Shaping a nanobody against a DUF4031 domain-containing protein

The nanobody covers a small, mostly nonpolar surface on a DUF4031 domain-containing protein from Actinomycetes, formed by two helical stretches and the loops that follow them.

Target sequence: MTVYVDDMRRRANLTGRPARWSHLMADGPYAHDQLMQAALDLGLRPEWIQHEGTHREHFDVTETVRQCAIAAGIAEPISYPRQTGELLARKRITHLDTQETR

Starting nanobody: QVQLVESGGGSVQAGGSLRLSCAASGTTAKPLMWGWFRQAPGKEREGVAALNAFTNSTYYADSVKGRFTVSLDNAKNTVYLQMNSLKPEDTALYYCAASFVVHDLPLSPSSYSYWGQGTQVTVSA

Modelled complex:
């Protein structure tokens, strides 16, 4: 399992309705494809991806989608900001190594 | 890729019973919504039964209440439709559907992202 969803649950009105938003992310050598597949399974549109191609790429998900992702076993819950930050730090190091070899 | 495979269809006399099965494969994830739909020739696809695996709630079309039962074996990622007291009007191609997200309209086709190819049920007078 390399797909994660945090518990930031920040209030925002991104879609014209108030909701609490968290981050859906992935790590590992297949992170992008795994993140995209998880998003499709959760009914998200591919174009909603944020920061695509960077170590910060993610989808924003509502609390309902977060709970479904966890219950369906699509994503593992992690804590915001500690575990999210640790994940991003790991991905940043891997991303920089990939850029240096390009 | 998630694939749904139905089985258990066939021919039966009116008053008989059949049990349909639908297994999800190609994923370790567990659908949260399961639905059974049917389509007779010349008619629109209609919702028959649904199960919300998150709440264990079940839903039935009025035409099948008391005769059909939907159930889930979550360990096998398999949903079942027990069809009793079958009538010729139940003759149709039966489809399994699944979603990893819970929606408000469990008997609506729009609530489901994954569909099986269908299994034929024929009920003779």
């Amino acid at each position: 399992m390399t797909v994660y969803v945090d518990d930031m649950r920040r209030r925002a009105n991104l879609t014209g309705r108030p909701a609490r938003w968290s981050h859906l992310m992935a790590d590992g050598p297949y992170a992008h494809d795994q993140l995209m597949q998880a998003a499709l399974d959760l009914g998200l549109r591919p174009e909603w991806i944020q920061h695509e191609g960077t170590h910060r790429e993610h989808f924003d998900v509502t609390e309902t989608v977060r709970q479904c992702a966890i219950a369906a076993g699509i994503a593992e819950p992690i804590s915001y900001p500690r575990q999210t930050g640790e994940l991003l730090a790991r991905k940043r190091i891997t991303h920089l190594d990939t850029q240096e070899t390009r | 890729q998630v694939q749904l495979v139905e089985s258990g269809g066939g021919s039966v006399q009116a008053g008989g019973s059949l049990r349909l099965s639908c297994a999800a494969s190609g994923t370790t994830a567990k659908p949260l919504m399961w639905g059974w739909f049917r389509q007779a020739p010349g008619k629109e696809r209609e919702g028959v039964a649904a199960l919300n695996a998150f709440t264990n709630s079940t839903y039935y079309a009025d035409s099948v209440k008391g005769r059909f039962t939907v159930s889930l074996d979550n360990a096998k990622n398999t949903v079942y439709l027990q069809m009793n007291s079958l009538k010729p009007e139940d003759t149709a191609l039966y489809y399994c559907a699944a979603s990893f997200v819970v929606h408000d309209l469990p008997l609506s086709p729009s609530s489901y992202s994954y569909w099986g190819q269908g299994t034929q049920v024929t009920v003779s007078a």

Numbering runs sequentially along each chain, without an antibody scheme, and all mutations are in the binder. At the start, its CDR1 and CDR2 loops meet the target helix bearing Cys68, Ala71 and Ala72, while CDR3 reaches target Asp41, Leu42, Ala72 and Ile74. All structures and effects here are computational predictions, with nothing measured.

What happens with glycine in place of Ala29 and arginine in place of Tyr114?

Result: Computed binding goes down, so the starting nanobody remains the working design. Tyr114 in CDR3 hydrogen-bonds to target Asp41, whereas arginine only grazes it despite the complementary charge. Position 29 in CDR1 makes light contact either way, and binder Val101 gains contact with target Cys68. The lost bond or glycine's flexibility could be responsible.

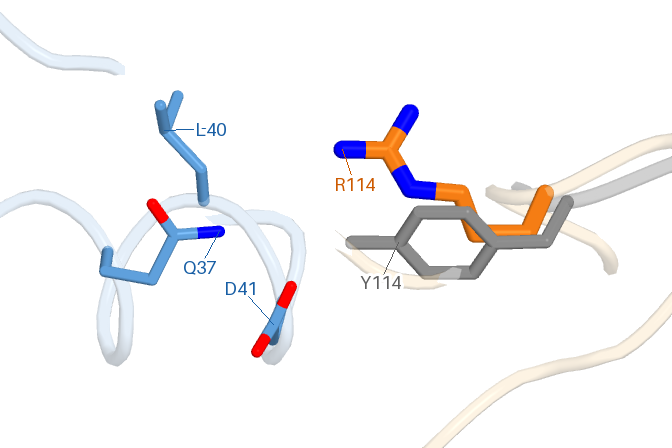
Arginine in place of Tyr114 near target Gln37, Leu40 and Asp41, with the old side chain gray, the new one orange and target residues blue. Dashes in these pictures mark polar contacts in a single prediction; some don't hold up in repeat predictions, and the text doesn't count them.

What about tyrosine in place of Lys30 and methionine in place of Phe100?

Result: The pair is predicted to be strongly deleterious, and the variant has no reliable placement on the target. In the working design, Lys30 forms a backbone-to-backbone hydrogen bond with target Ala72, and Phe100 in CDR3 rests against target Asp41, Ala72 and Ile74. Flexible methionine may substitute poorly for that ring, though neither mutation is tested alone.

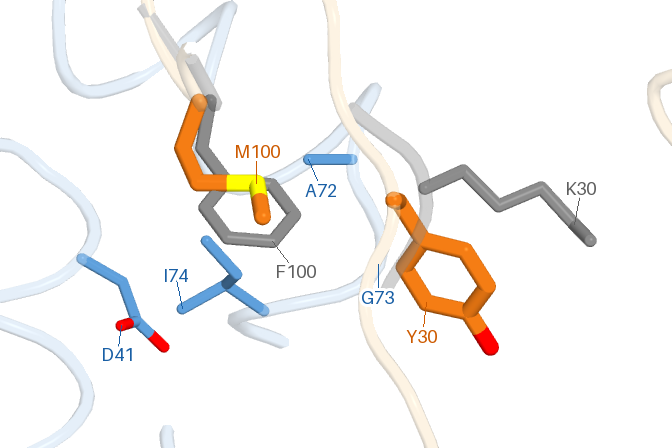
Methionine in place of Phe100 and tyrosine in place of Lys30, overlaid on the earlier pose near target Asp41, Ala72 and Ile74.

How does serine in place of Asp104 fare?

Result: Computed binding goes down sharply, and the binding geometry becomes uncertain. Asp104 has no consistent target contact, so contacts do not explain this; it may help shape CDR3.

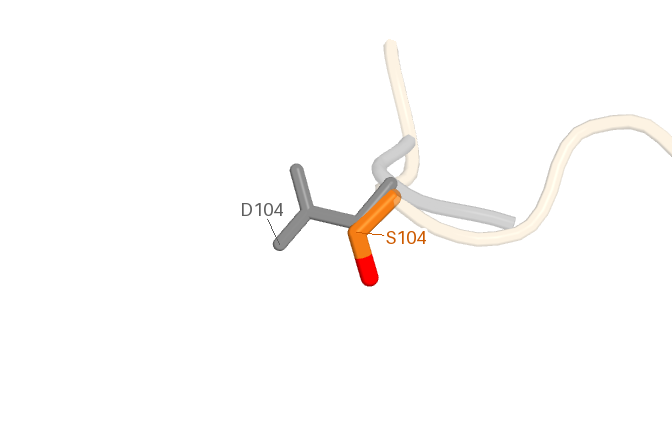
Serine in place of Asp104, overlaid on the earlier pose.

What does lysine in place of Phe100 do?

Result: It is predicted to be highly deleterious, leaving no dependable model of the complex. A flexible, charged chain probably suits nonpolar target Ala72 and Ile74 much less than the ring does, even with target Asp41 nearby.

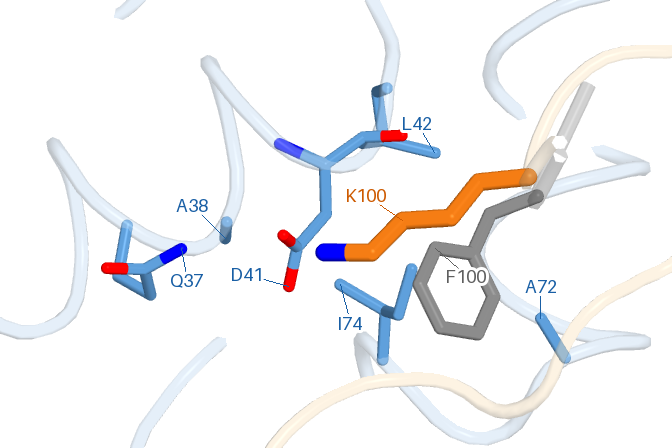
Lysine in place of Phe100, overlaid on the earlier pose near target Asp41, Leu42, Ala72 and Ile74.

What follows from leucine in place of Met33 and threonine in place of Ser57?

Result: Computed binding goes up, and both mutations enter the working design. Neither position, in CDR1 and CDR2 respectively, holds a target contact before or after, but binder Ala29 now settles against target Ile74. A small loop adjustment is plausible, and either mutation could cause it.

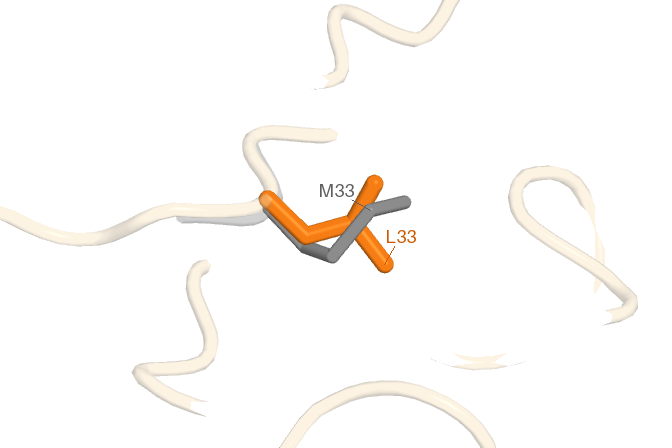
Leucine in place of Met33, with no target residue close enough to draw.

How does serine in place of Asp104 fare in this new background?

Result: Again computed binding goes down, though less steeply. Neither side chain consistently touches the target, so the repeated loss suggests an indirect role for the aspartate.

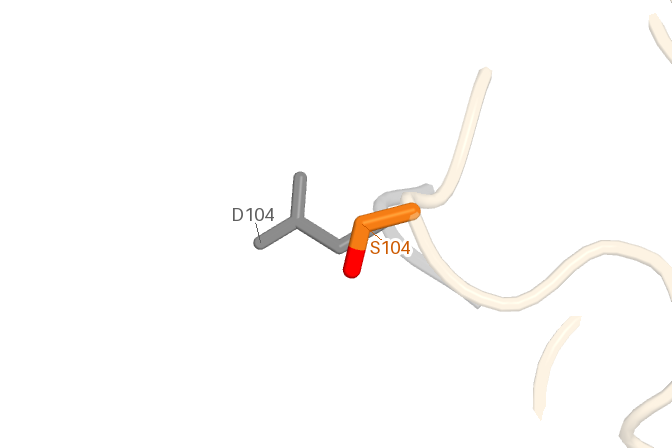
Serine in place of Asp104, with no target residue close enough to draw.

What about tyrosine in place of Leu32 and histidine in place of Tyr114?

Result: Computed binding goes far down, and the variant cannot be placed with confidence. Leu32 in CDR1 sits against target Cys68, Ala71 and Ala72, where tyrosine may be too bulky. The shorter histidine might also miss target Asp41.

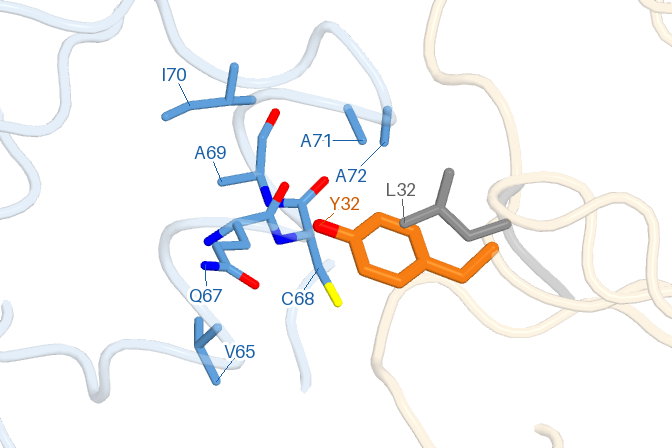
Tyrosine in place of Leu32, overlaid on the earlier pose near target Cys68, Ala71 and Ala72.

What happens with leucine in place of Lys30 and asparagine in place of Phe54?

Result: This variant is predicted to be strongly deleterious, with no clear docking arrangement. Phe54 in CDR2 covers target Ala71, whose methyl group offers polar asparagine no hydrogen-bond partner. Leucine could in principle keep Lys30's backbone bond, but either mutation may contribute.

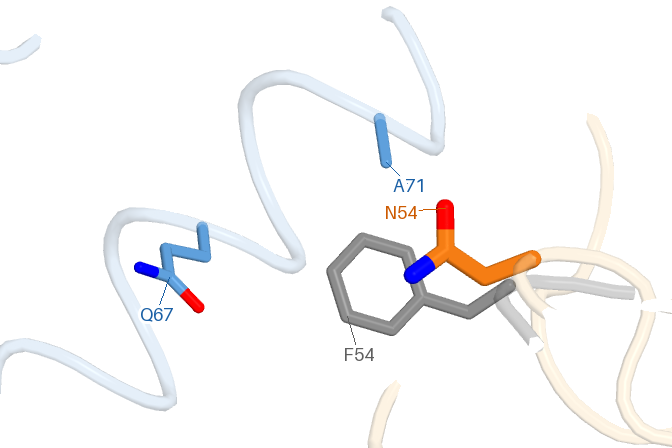
Asparagine in place of Phe54, overlaid on the earlier pose near target Gln67 and Ala71.

What do leucine in place of Phe54 and asparagine in place of Ser113 do?

Result: Together they are predicted to be beneficial, and both are carried forward. Asn113 in CDR3 hydrogen-bonds to the backbone of target Leu40, where serine had no lasting contact. Leu54 only brushes target Ala71. Binder Val101 and Tyr114 gain packing against target Cys68 and Asp41 respectively, while binder Ala29 loosens from target Ile74. Asparagine's longer reach may explain the gain, but its effect is not isolated.

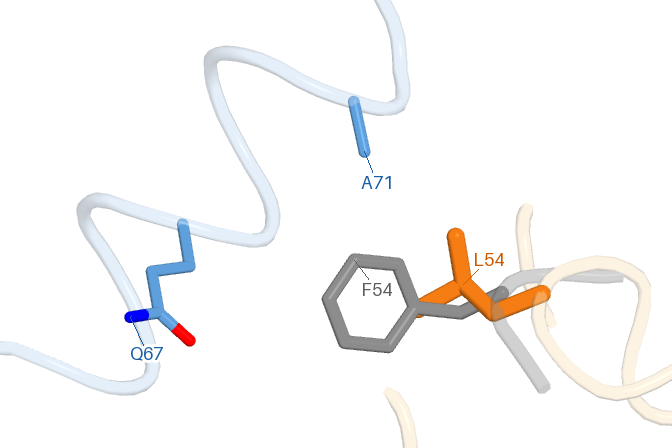
Leucine in place of Phe54 near target Gln67 and Ala71.

How about phenylalanine in place of both Leu32 and Tyr114?

Result: Computed binding goes down steeply, and the modelled complex is unreliable. Phenylalanine lacks tyrosine's hydroxyl, the likely hydrogen-bond donor to target Asp41, and at position 32 its ring may crowd the target helix.

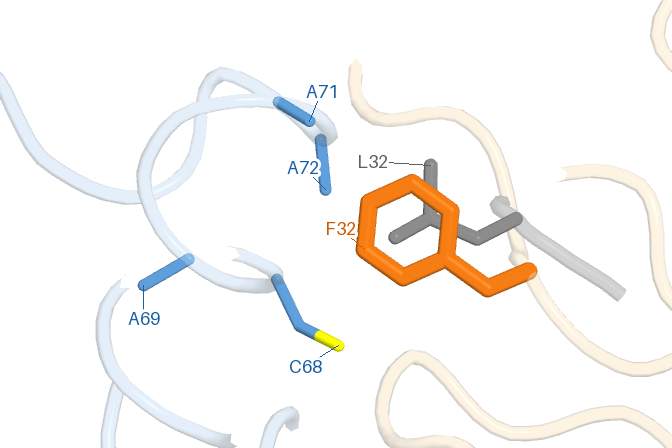
Phenylalanine in place of Leu32 near target Cys68, Ala71 and Ala72.

What follows from serine in place of Ala29 and proline in place of Leu54?

Result: The combination is predicted to be highly deleterious, with no trustworthy placement. Ala29 only skims target Ala72 and Ile74, as Leu54 does target Ala71, so contacts explain little. Proline may distort CDR2, or serine may suit its nonpolar neighbours poorly.

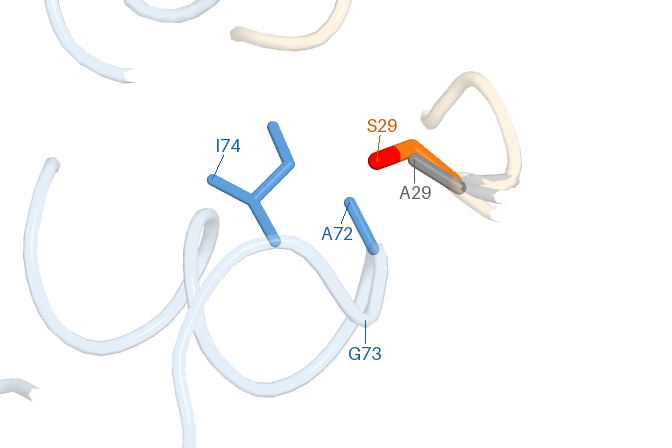
Serine in place of Ala29, overlaid on the earlier pose near target Ala72, Gly73 and Ile74.

What does leucine in place of Pro31 do?

Result: Computed binding goes up, and Leu31 joins the working design. Neither residue keeps a target contact, but neighbouring binder Lys30 now packs against target Ala72 as well as bonding to its backbone. Removing proline's constraint may let CDR1 fit more closely.

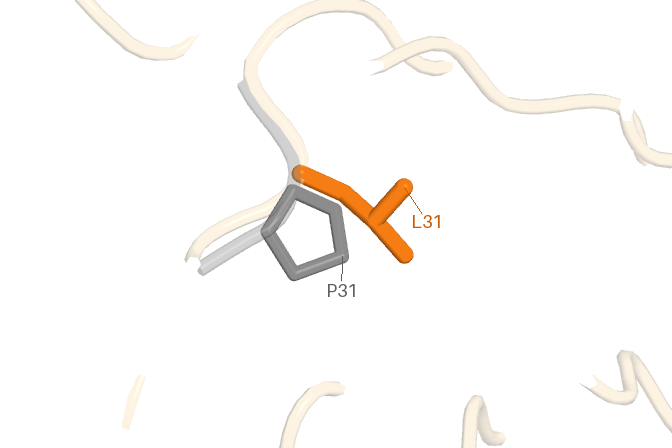
Leucine in place of Pro31, with no target residue close enough to draw.

What about alanine in place of Lys30 and leucine in place of Phe100?

Result: A strongly deleterious effect is predicted, and the binder's position becomes doubtful. Both side chains shrink, probably leaving less to cover target Ala72 and its surroundings, though their shares cannot be separated.

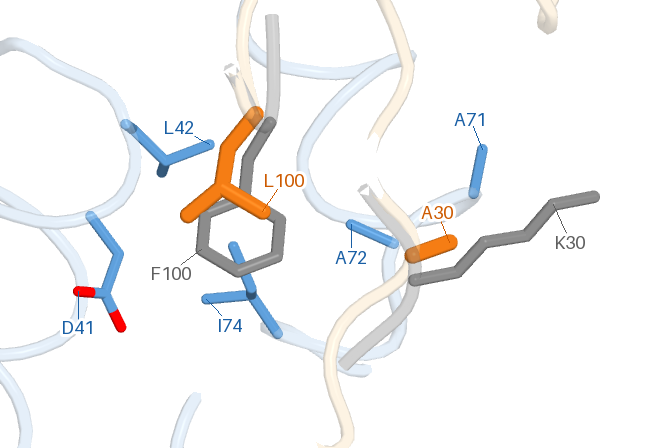
Leucine in place of Phe100 and alanine in place of Lys30 near target Asp41, Ala72 and Ile74.

How does arginine in place of both Phe100 and Tyr114 fare?

Result: Computed binding goes far down, without a convincing bound arrangement. Both original residues contact target Asp41. As with the earlier lysine and arginine at these positions, positive charge seems a poor replacement for ring packing and tyrosine's hydrogen bond.

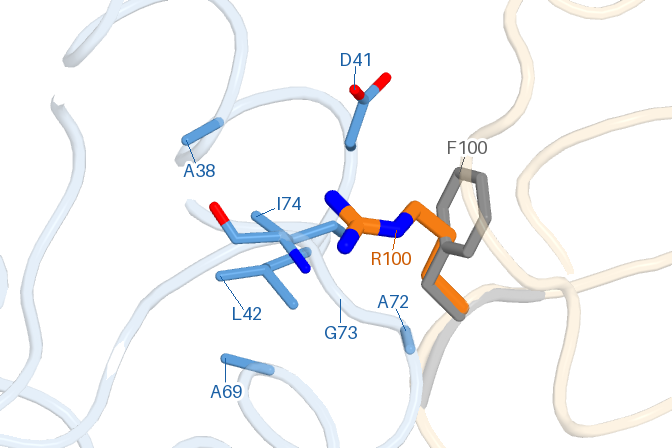
Arginine in place of Phe100, overlaid on the earlier pose near target Asp41, Leu42, Ala72 and Ile74.

What happens with alanine in place of Leu32?

Result: This single mutation is predicted to be highly deleterious. Leucine's contacts with target Cys68, Ala71 and Ala72 disappear, and binder Lys30 loses its packing against target Ala72, although binder Ala29 gains some there. A methyl group appears too short to reach the helix.

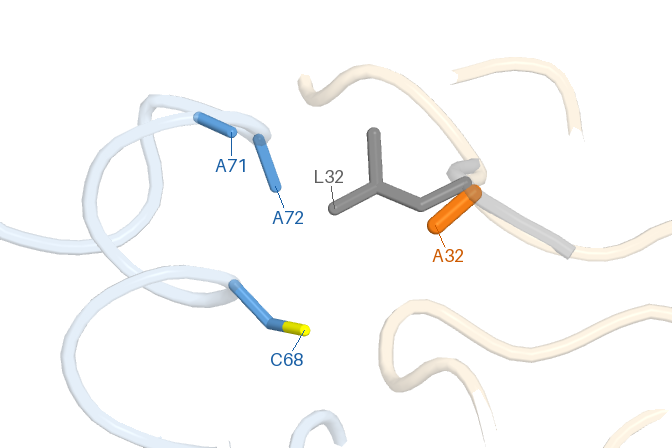
Alanine in place of Leu32 near target Cys68, Ala71 and Ala72.

What do glycine in place of Leu32 and isoleucine in place of Val102 do?

Result: Computed binding goes down sharply. Position 102 in CDR3 lies against target Cys68 with either side chain, while glycine loses leucine's contacts. Given the alanine variant, position 32 is the likelier cause.

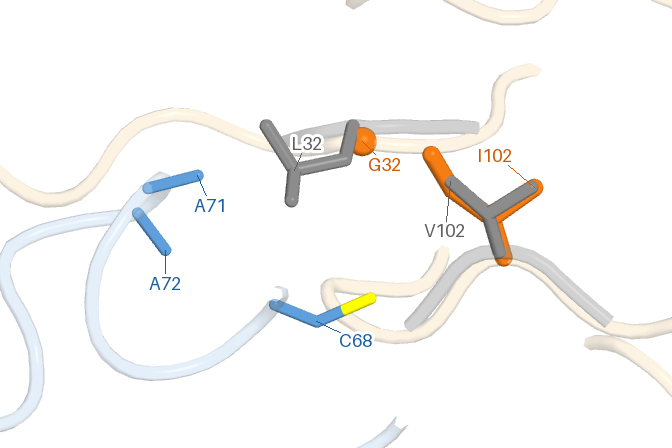
Glycine in place of Leu32 and isoleucine in place of Val102 near target Cys68, Ala71 and Ala72.

The best design has leucine in place of Pro31, Met33 and Phe54, threonine in place of Ser57 and asparagine in place of Ser113. Its computed binding is far above the start's, and its interface is confidently modelled.

Final nanobody: QVQLVESGGGSVQAGGSLRLSCAASGTTAKLLLWGWFRQAPGKEREGVAALNALTNTTYYADSVKGRFTVSLDNAKNTVYLQMNSLKPEDTALYYCAASFVVHDLPLSPSSYNYWGQGTQVTVSA

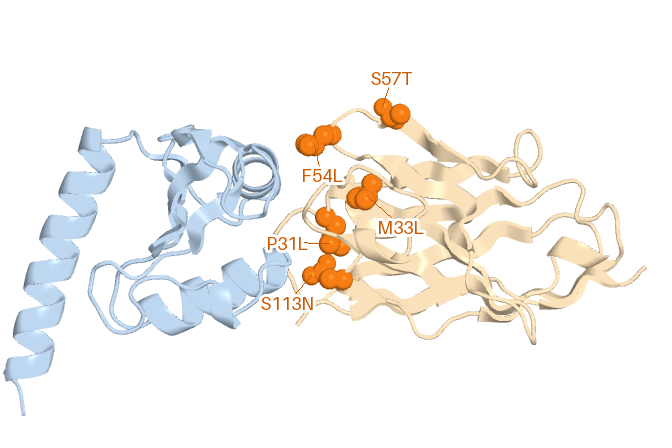
The final complex, with the target pale blue, the binder pale orange and side chains that differ from the start as orange spheres.

For this target, the predictions favor a nonpolar core: a medium-sized aliphatic Leu32 against target Cys68, Ala71 and Ala72, and an aromatic Phe100 across target Asp41, Ala72 and Ile74. Binder Val101 and Val102 extend that cover over target Leu42 and Cys68, and binder Ala29 meets target Ile74. Around it, they favor hydrogen bonds from the Lys30 backbone to target Ala72, from Tyr114 to target Asp41 and from Asn113 to the backbone of target Leu40. Away from the contacts, they favor binder Leu31 and Asp104.

The predictions argue against shrinking Leu32, putting positive charge at binder position 100 or exchanging Asp104 for serine. With less certainty, since these were tested only in pairs, they also disfavor rings at binder position 32, proline at 54 and replacements for Ala29, Lys30 or Tyr114.